Side-chain recognition between a minibinder and a Thermocladium hydrolase

Target, a Thermocladium hydrolase or one domain of it: MRDCNNMDVLFSPWRYDYIKSAVRKELGCFICSYVKDDKDDDNLVVFRGRKCVVLMNKYPYNRGHVMIAPYRHVPSLEDLSDDELMDCSNLILALIKAEEEILSPDDFNVGINVGRAAGAGLEEHMHVHVIPRWIGDAGAIPSSYGFSDVERDMREIMLKLRSRLGGLVYRDSDGEEIHTH

Starting minibinder, 66 residues: GVEELREMLKEIVEALRSGSSEFDKLLESFFDKIEEMVENGEGDLKELAKFLADAEQIYDAYMASQ

The two are predicted to dock like this:
């Protein structure tokens, strides 16, 4: 049944839930897969925090787009423990600081798409987007970039983020000081 | 086949970066192709899972950036 707002022709990945379920039996969701894998450079795993992982988005619209996800495969903020919420919050702040130093964005979008209707591409494993923004589209990936140019740029950013997060000192939900490796 | 998925992925990424009006249709065709391959027993399911993950990341990044 098509919507009278022309939404009848809009793509919806939810049409494919059966096939997505069948295929995922082999690897799980991509976040779980990257967490379990040992190929952090290939999978763009920036940092493995105490309760959450930081990933670069593999197909970014803006330079420096990162995601923070709990290690646990859970769909919603309400599923997170206090430790997970604290680690996620600390990583958001650390990433904003690090990306300010690396990319000099004007501002950031920090947000969560909770559920399919909000546009989550992977609704069963919640994650926070941290997206650097520039006034006037200055941070968009240039259309003149080839695929190898984008990959090189992402790897350079990833390495710089790793370096800055490697010295991170923050506190867990119990107030205990945590030093990253 | 798998080569077709790789070529389709390149087209989708190009459409995303250029703001092409064909982005939705290209992404839909990609999911349709994966579905067809699964139903026909074509290709390795582990490799298809990686292509599915690529499509999910593309959609997720696009929606988060809107």
């Amino acid at each position: 049944m098509r919507d009278c707002n022309n939404m009848d022709v809009l793509f919806s990945p939810w049409r494919y839930d059966y096939i997505k379920s069948a295929v995922r039996k082999e690897l799980g969701c991509f976040i779980c897969s990257y967490v379990k894998d040992d190929k952090d450079d290939d999978n763009l795993v920036v940092f493995r925090g105490r309760k959450c992982v930081v990933l670069m988005n593999k197909y970014p619209y803006n330079r420096g787009h990162v995601m923070i996800a709990p290690y646990r495969h859970v769909p919603s903020l309400e599923d997170l423990s206090d430790d997970e919420l604290m680690d996620c919050s600390n990583l958001i702040l650390a990433l904003i600081k690090a990306e300010e130093e690396i990319l000099s964005p004007d501002d950031f979008n920090v947000g969560i798409n909770v559920g399919r209707a909000a546009g989550a591409g992977l609704e069963e494993h919640m994650h926070v987007h941290v997206i650097p923004r520039w006034i006037g589209d200055a941070g968009a990936i240039p259309s003149s970039y080839g695929f190898s140019d984008v990959e090189r740029d992402m790897r350079e950013i990833m390495l710089k983020l790793r370096s800055r997060l490697g010295g991170l000192v923050y506190r867990d939900s119990d107030g205990e000081e945590i030093h990253t490796h | 086949g798998v080569e077709e998925l790789r070529e389709m992925l390149k087209e989708i990424v190009e459409a995303l970066r250029s703001g092409s009006s064909e982005f939705d249709k290209l992404l839909e065709s990609f999911f349709d192709k994966i579905e067809e391959m699964v139903e026909n027993g074509e290709g390795d399911l582990k490799e298809l899972a990686k292509f599915l993950a690529d499509a999910e990341q593309i959609y997720d990044a696009y929606m988060a950036s809107q």

In the starting model, binder helix 1 lay against target Tyr59 and Phe147, and helix 2 covered target Phe11, Tyr16 and Ile19. Helix 3 ran from target Glu26 past Phe30 to His127 and His129. All structures were predicted, and every judgment of binding was drawn from them without measurement. Each variant was made from, and compared with, the best binder so far, called the reference.

1. L52I, in helix 3, ranked about level with the starting design and was not kept. Both isomers rested on target Lys20 and Val23, so the position of the branch apparently mattered little.

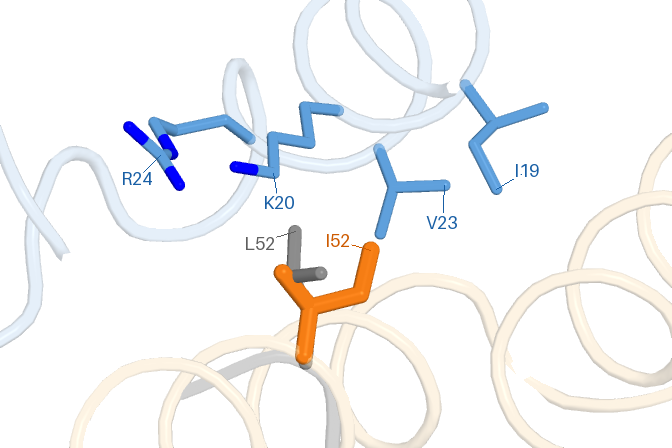
L52I beside target Lys20 and Val23, with the old side chain gray, the new one orange and target residues blue. Each close-up shows one of several predicted models, with close polar atoms joined by dashes; the discussion ignores those that don't recur across predictions.

2. D54E+Q57D came out far behind in the prediction. Binder Glu54 preserved the salt bridge to target Lys58 and the hydrogen bond to Tyr59. Further along helix 3, Asp57 lost glutamine's hydrogen bond to target Tyr34 and only grazed Phe30. A short, charged group may suit that aromatic surface poorly, although neither mutation was tested alone.

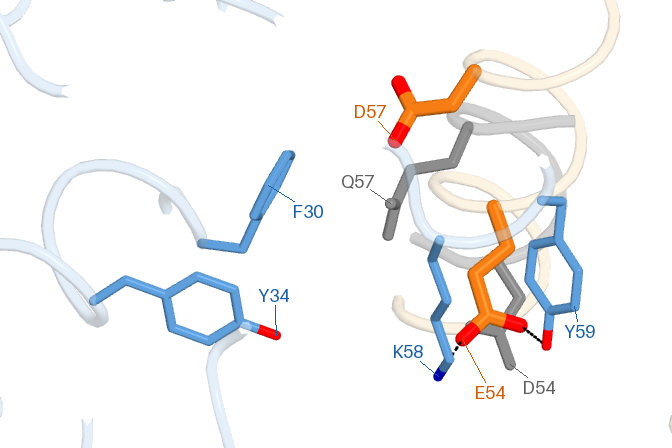
D54E+Q57D with target Phe30, Tyr34, Lys58 and Tyr59.

3. I34F+Q57F ranked worse. In helix 2, Phe34 reached target Val23, where isoleucine had merely brushed Ile19. Binder Phe57 gave up the bond to target Tyr34 and settled among Phe30, Asn57, Met67 and Leu122, while binder Arg17 lost its bond to the target backbone. The added packing may not have repaid these polar losses.

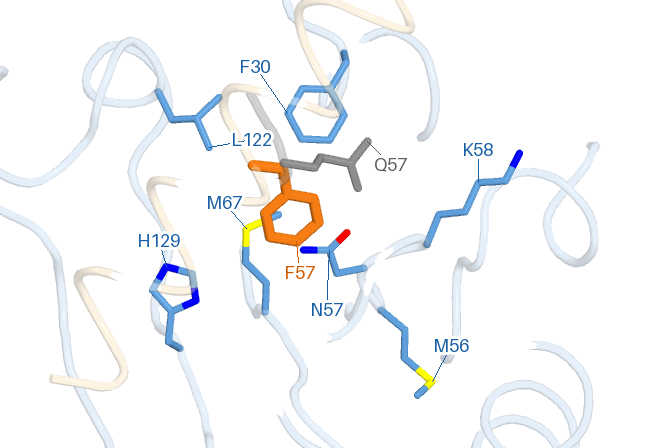
Q57F among target Phe30, Asn57, Met67 and Leu122.

4. E56R+S65A, both in helix 3, was expected to be a weaker binder. Reversing the charge at position 56 replaced salt bridges to target Lys20 and Arg24 with one to Glu124, and the binder shifted on the site. Binder Ala65 lay against target Tyr61 as serine had, leaving the charge reversal as the likelier cause.

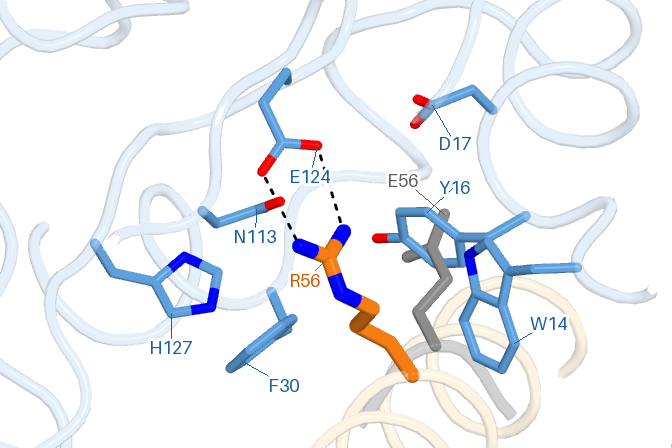
E56R with target Tyr16, Phe30 and Glu124.

5. With M63Q, the prediction was essentially unchanged. Glutamine, late in helix 3, met target Gly119 just as methionine had, suggesting no special need for a hydrophobic group there.

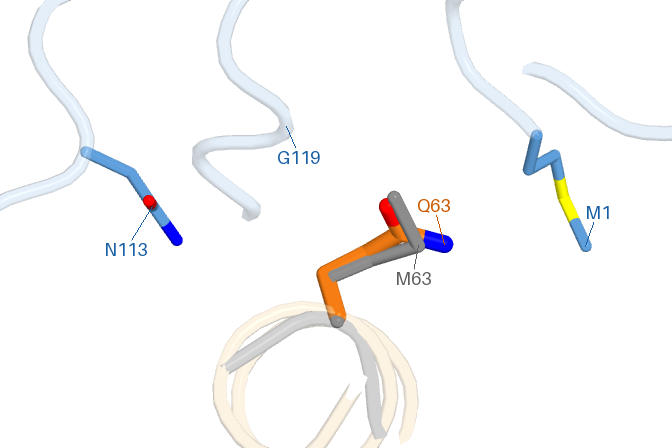
M63Q near target Asn113 and Gly119.

6. D24Q ranked about the same, so the starting design remained the reference. Aspartate in helix 2 had leaned on target Phe11, whereas glutamine only skimmed Leu10 and Phe11. That contact seemed to contribute little.

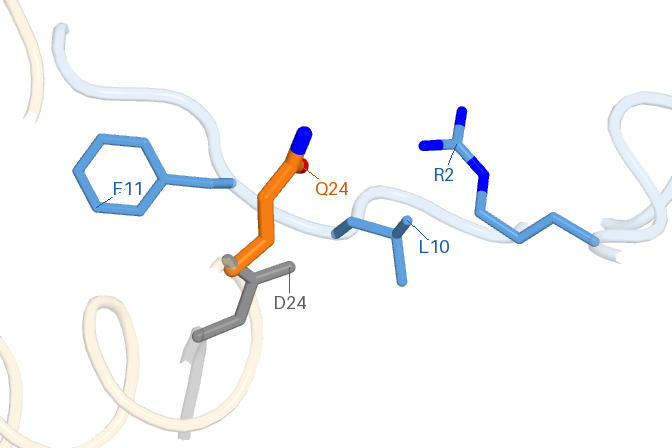
D24Q near target Leu10 and Phe11.

7. G19R came out ahead in the prediction and became the reference. The binder's loop glycine had made no lasting contact, but arginine lay against target Tyr61 and hydrogen-bonded to Tyr61 and Asn62. Its long stem and polar tip probably helped by extending the interface.

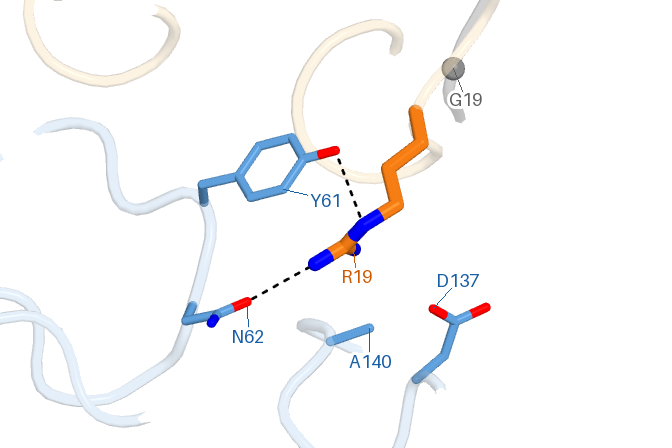
G19R with target Tyr61, Asn62 and Asp137.

8. D60E ranked far worse. In the reference, Asp60 of helix 3 hydrogen-bonded to target Asn113, His127 and His129. Glutamate kept both histidines but lost Asn113, bonding instead to the backbone of target Gly121. One extra methylene apparently spoiled a closely spaced polar network.

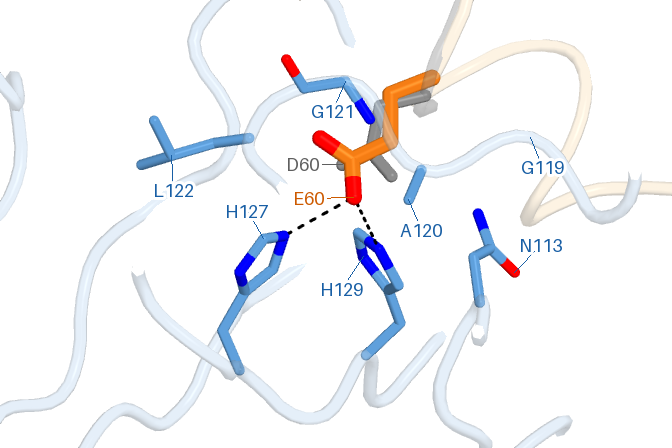
D60E with target Asn113, Gly121, His127 and His129.

9. M63K finished roughly even with the reference and was set aside. Methionine by now only brushed target Asn113, and lysine made similarly faint contact with Asn113, Ala117 and Ala118, as befits a peripheral position.

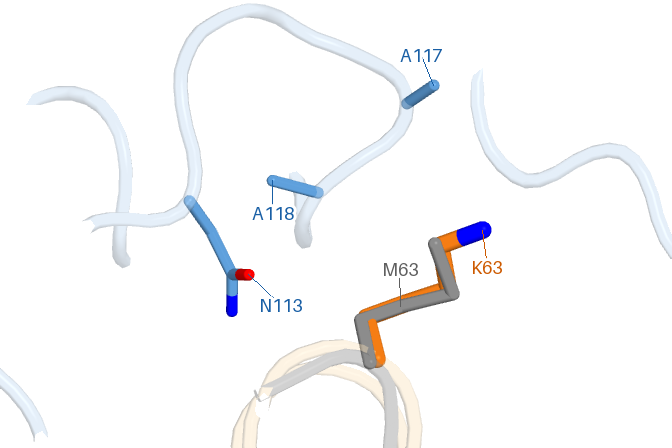
M63K near target Asn113, Ala117 and Ala118.

10. D60L was expected to be a much weaker binder. Leucine retained the main-chain bond to target Asn113, but its side chain could not hydrogen-bond to Asn113, His127 or His129. Together with D60E, this suggested that the site required both the polarity and the length of aspartate.

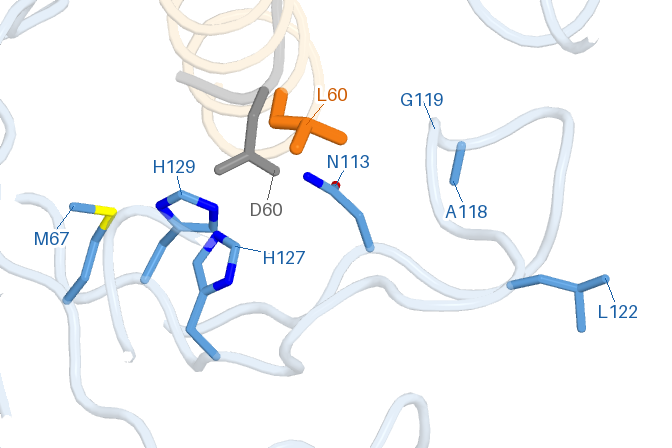
D60L with target Asn113, His127 and His129.

11. S65A, this time alone, ranked better and joined G19R in the reference. Alanine stayed against target Tyr61, its backbone bonded to target Arg133, and binder Glu56 gained packing on target Lys20. The Arg133 bond had also appeared in both unfavorable position 60 variants, so alanine's preference for helices may have mattered too. The result pointed further toward E56R as the liability in variant 4.

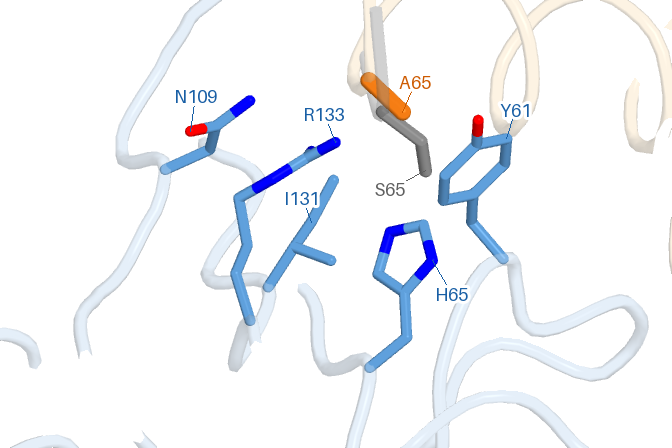
S65A with target Tyr61 and Arg133.

12. A64M fell behind in the prediction. Alanine near the end of helix 3 had touched target His129, and methionine added Gly111, Asn113 and Ile131. However, binder Ala65 lost its bond to target Arg133, and binder Glu56 and Tyr59 lost some packing. The added bulk plausibly disturbed the seating of the helix.

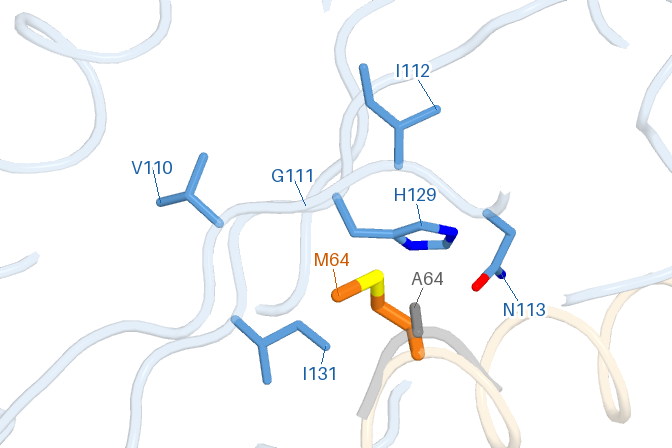
A64M among target Gly111, Asn113, His129 and Ile131.

13. For R19D+L27F, weaker binding was predicted. Asp19 in the binder loop still engaged target Tyr61 but lost Asn62. In helix 2, Phe27 met target Leu10 instead of Phe11, and binder Glu28 lost its salt bridge to target Arg15. Either mutation could have been responsible.

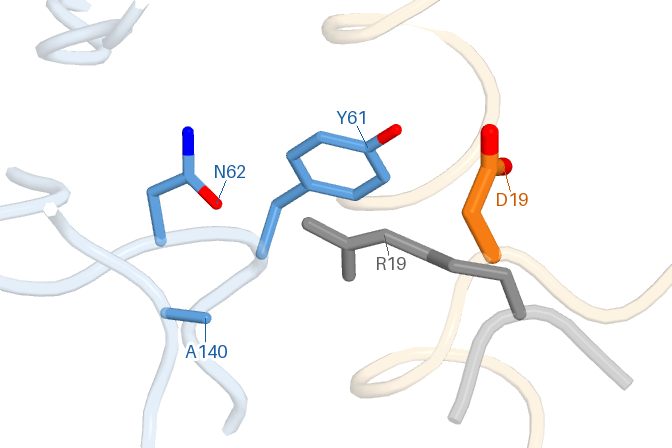
R19D with target Tyr61 and Asn62.

14. E35F+E56L ranked worse. Phe35 in helix 2 extended its reach from target Ile19 to Arg15 and Tyr18, while binder Leu56 traded the salt bridge with target Lys20 for packing on Tyr16 and Ile19. Binder Glu28 and Asp32 also lost polar links. Together, the hydrophobic replacements seemed a poor match for a target helix bearing positive charges.

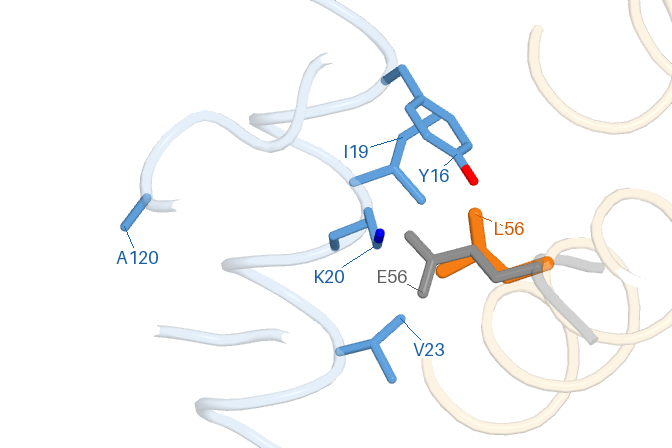
E56L with target Tyr16, Ile19 and Lys20.

15. F31D left the ranking about where it was and was not adopted. The helix 2 phenylalanine had lain against target Phe11 and Tyr16, whereas aspartate scarcely reached Tyr16, and the bridge from binder Glu28 to target Arg15 disappeared. The contacts did not explain why this cost so little.

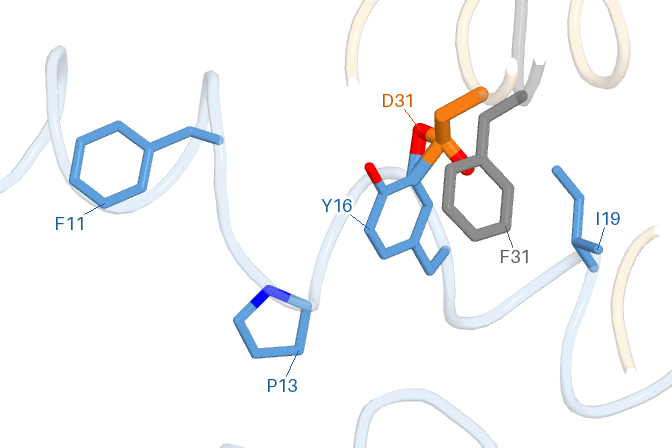
F31D with target Phe11 and Tyr16.

16. Y59E+A65K, both in helix 3, came out far behind in the prediction. Binder Glu59 formed a salt bridge with target Arg116 but surrendered tyrosine's packing on Phe11 and Pro13. Binder Lys65 stayed on target Tyr61 without the backbone bond to Arg133. The new ion pair apparently could not compensate, though each mutation's share remained unknown.

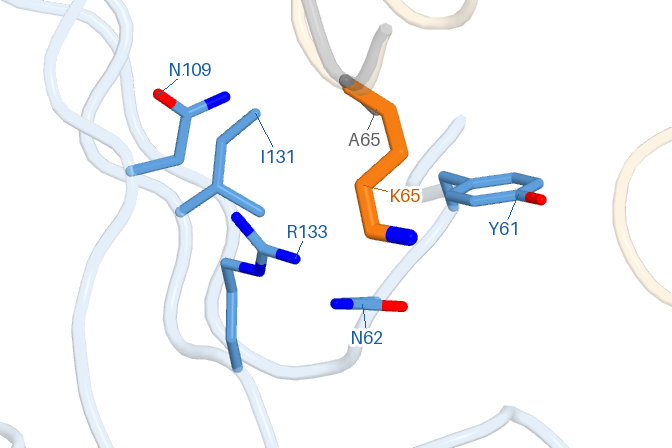
A65K with target Tyr61 and Arg133.

17. D24M+F31V ranked far worse. Neither new helix 2 residue held a stable contact, their packing on target Phe11 and Tyr16 vanished, and the binder moved. Since D24Q and F31D had each been tolerated, lost packing at one position was an insufficient explanation. The combination, or valine's poor fit to a helix, may have mattered.

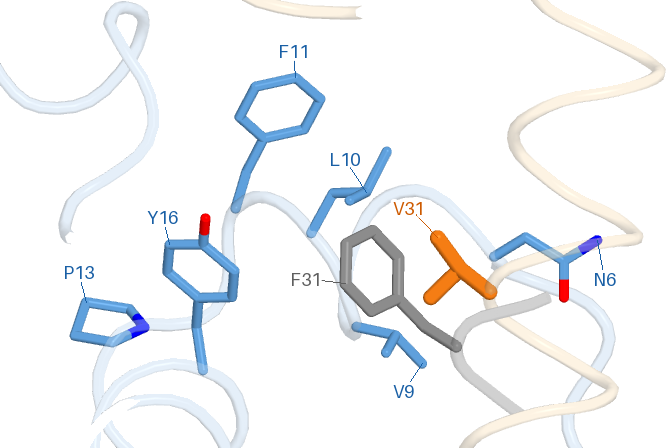
F31V with target Phe11, Pro13 and Tyr16.

18. A53R+A61S was expected to be a stronger binder, and both mutations were kept. The two helix 3 alanines had made only glancing contacts. Binder Arg53 lay along target Leu27 and Phe30 and bonded to the Gly28 backbone, while binder Ser61 bonded to target Asn57 and the Tyr59 backbone. Both appeared to engage underused surface, but their contributions were not separated.

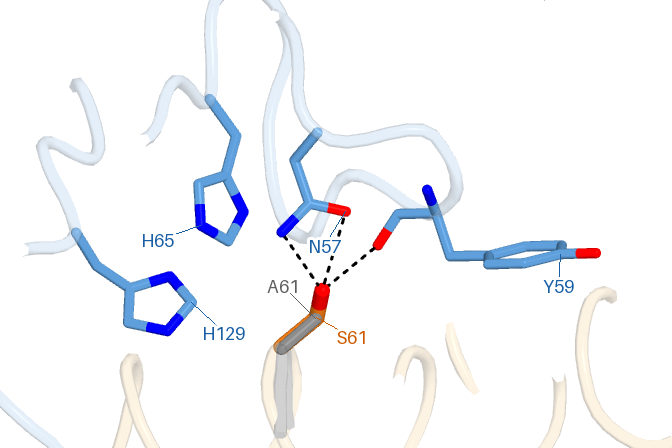
A61S with target Asn57, Tyr59, His65 and His129.

The best design overall carried G19R+A53R+A61S+S65A. It ranked far better than the start, and its interface was predicted with confidence.

Final minibinder: GVEELREMLKEIVEALRSRSSEFDKLLESFFDKIEEMVENGEGDLKELAKFLRDAEQIYDSYMAAQ

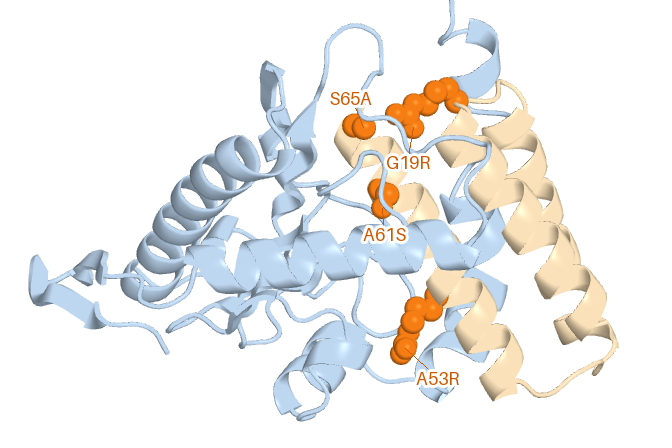
The final complex, with the target pale blue, the binder pale orange and side chains changed from the start as orange spheres.

The predictions favored a binder anchored through helix 3, with aspartate at position 60 meeting target Asn113, His127 and His129. Small residues suited the nearby positions: alanine at 64 and 65, and serine at 61, the last tested only together with arginine at 53. Arginine at 19 extended the interface to target Tyr61, Asn62 and, in the final model, Asp137. Paired mutations gave less direct support for keeping binder Gln57 against target Phe30, binder Tyr59 against target Phe11, and glutamate at 56, although that residue was not among the final contacts.

Binder positions 24, 31, 52 and 63 accepted the single substitutions tried, without gain. The predictions disfavored a longer or nonpolar residue at 60, bulk at 64, hydrophobic replacement of the acids at 35 and 56 together, and D24M+F31V. Larger hydrophobic groups often added contacts yet ranked worse, whereas polar groups placed where the binder had scarcely reached the target accompanied gains in predicted binding.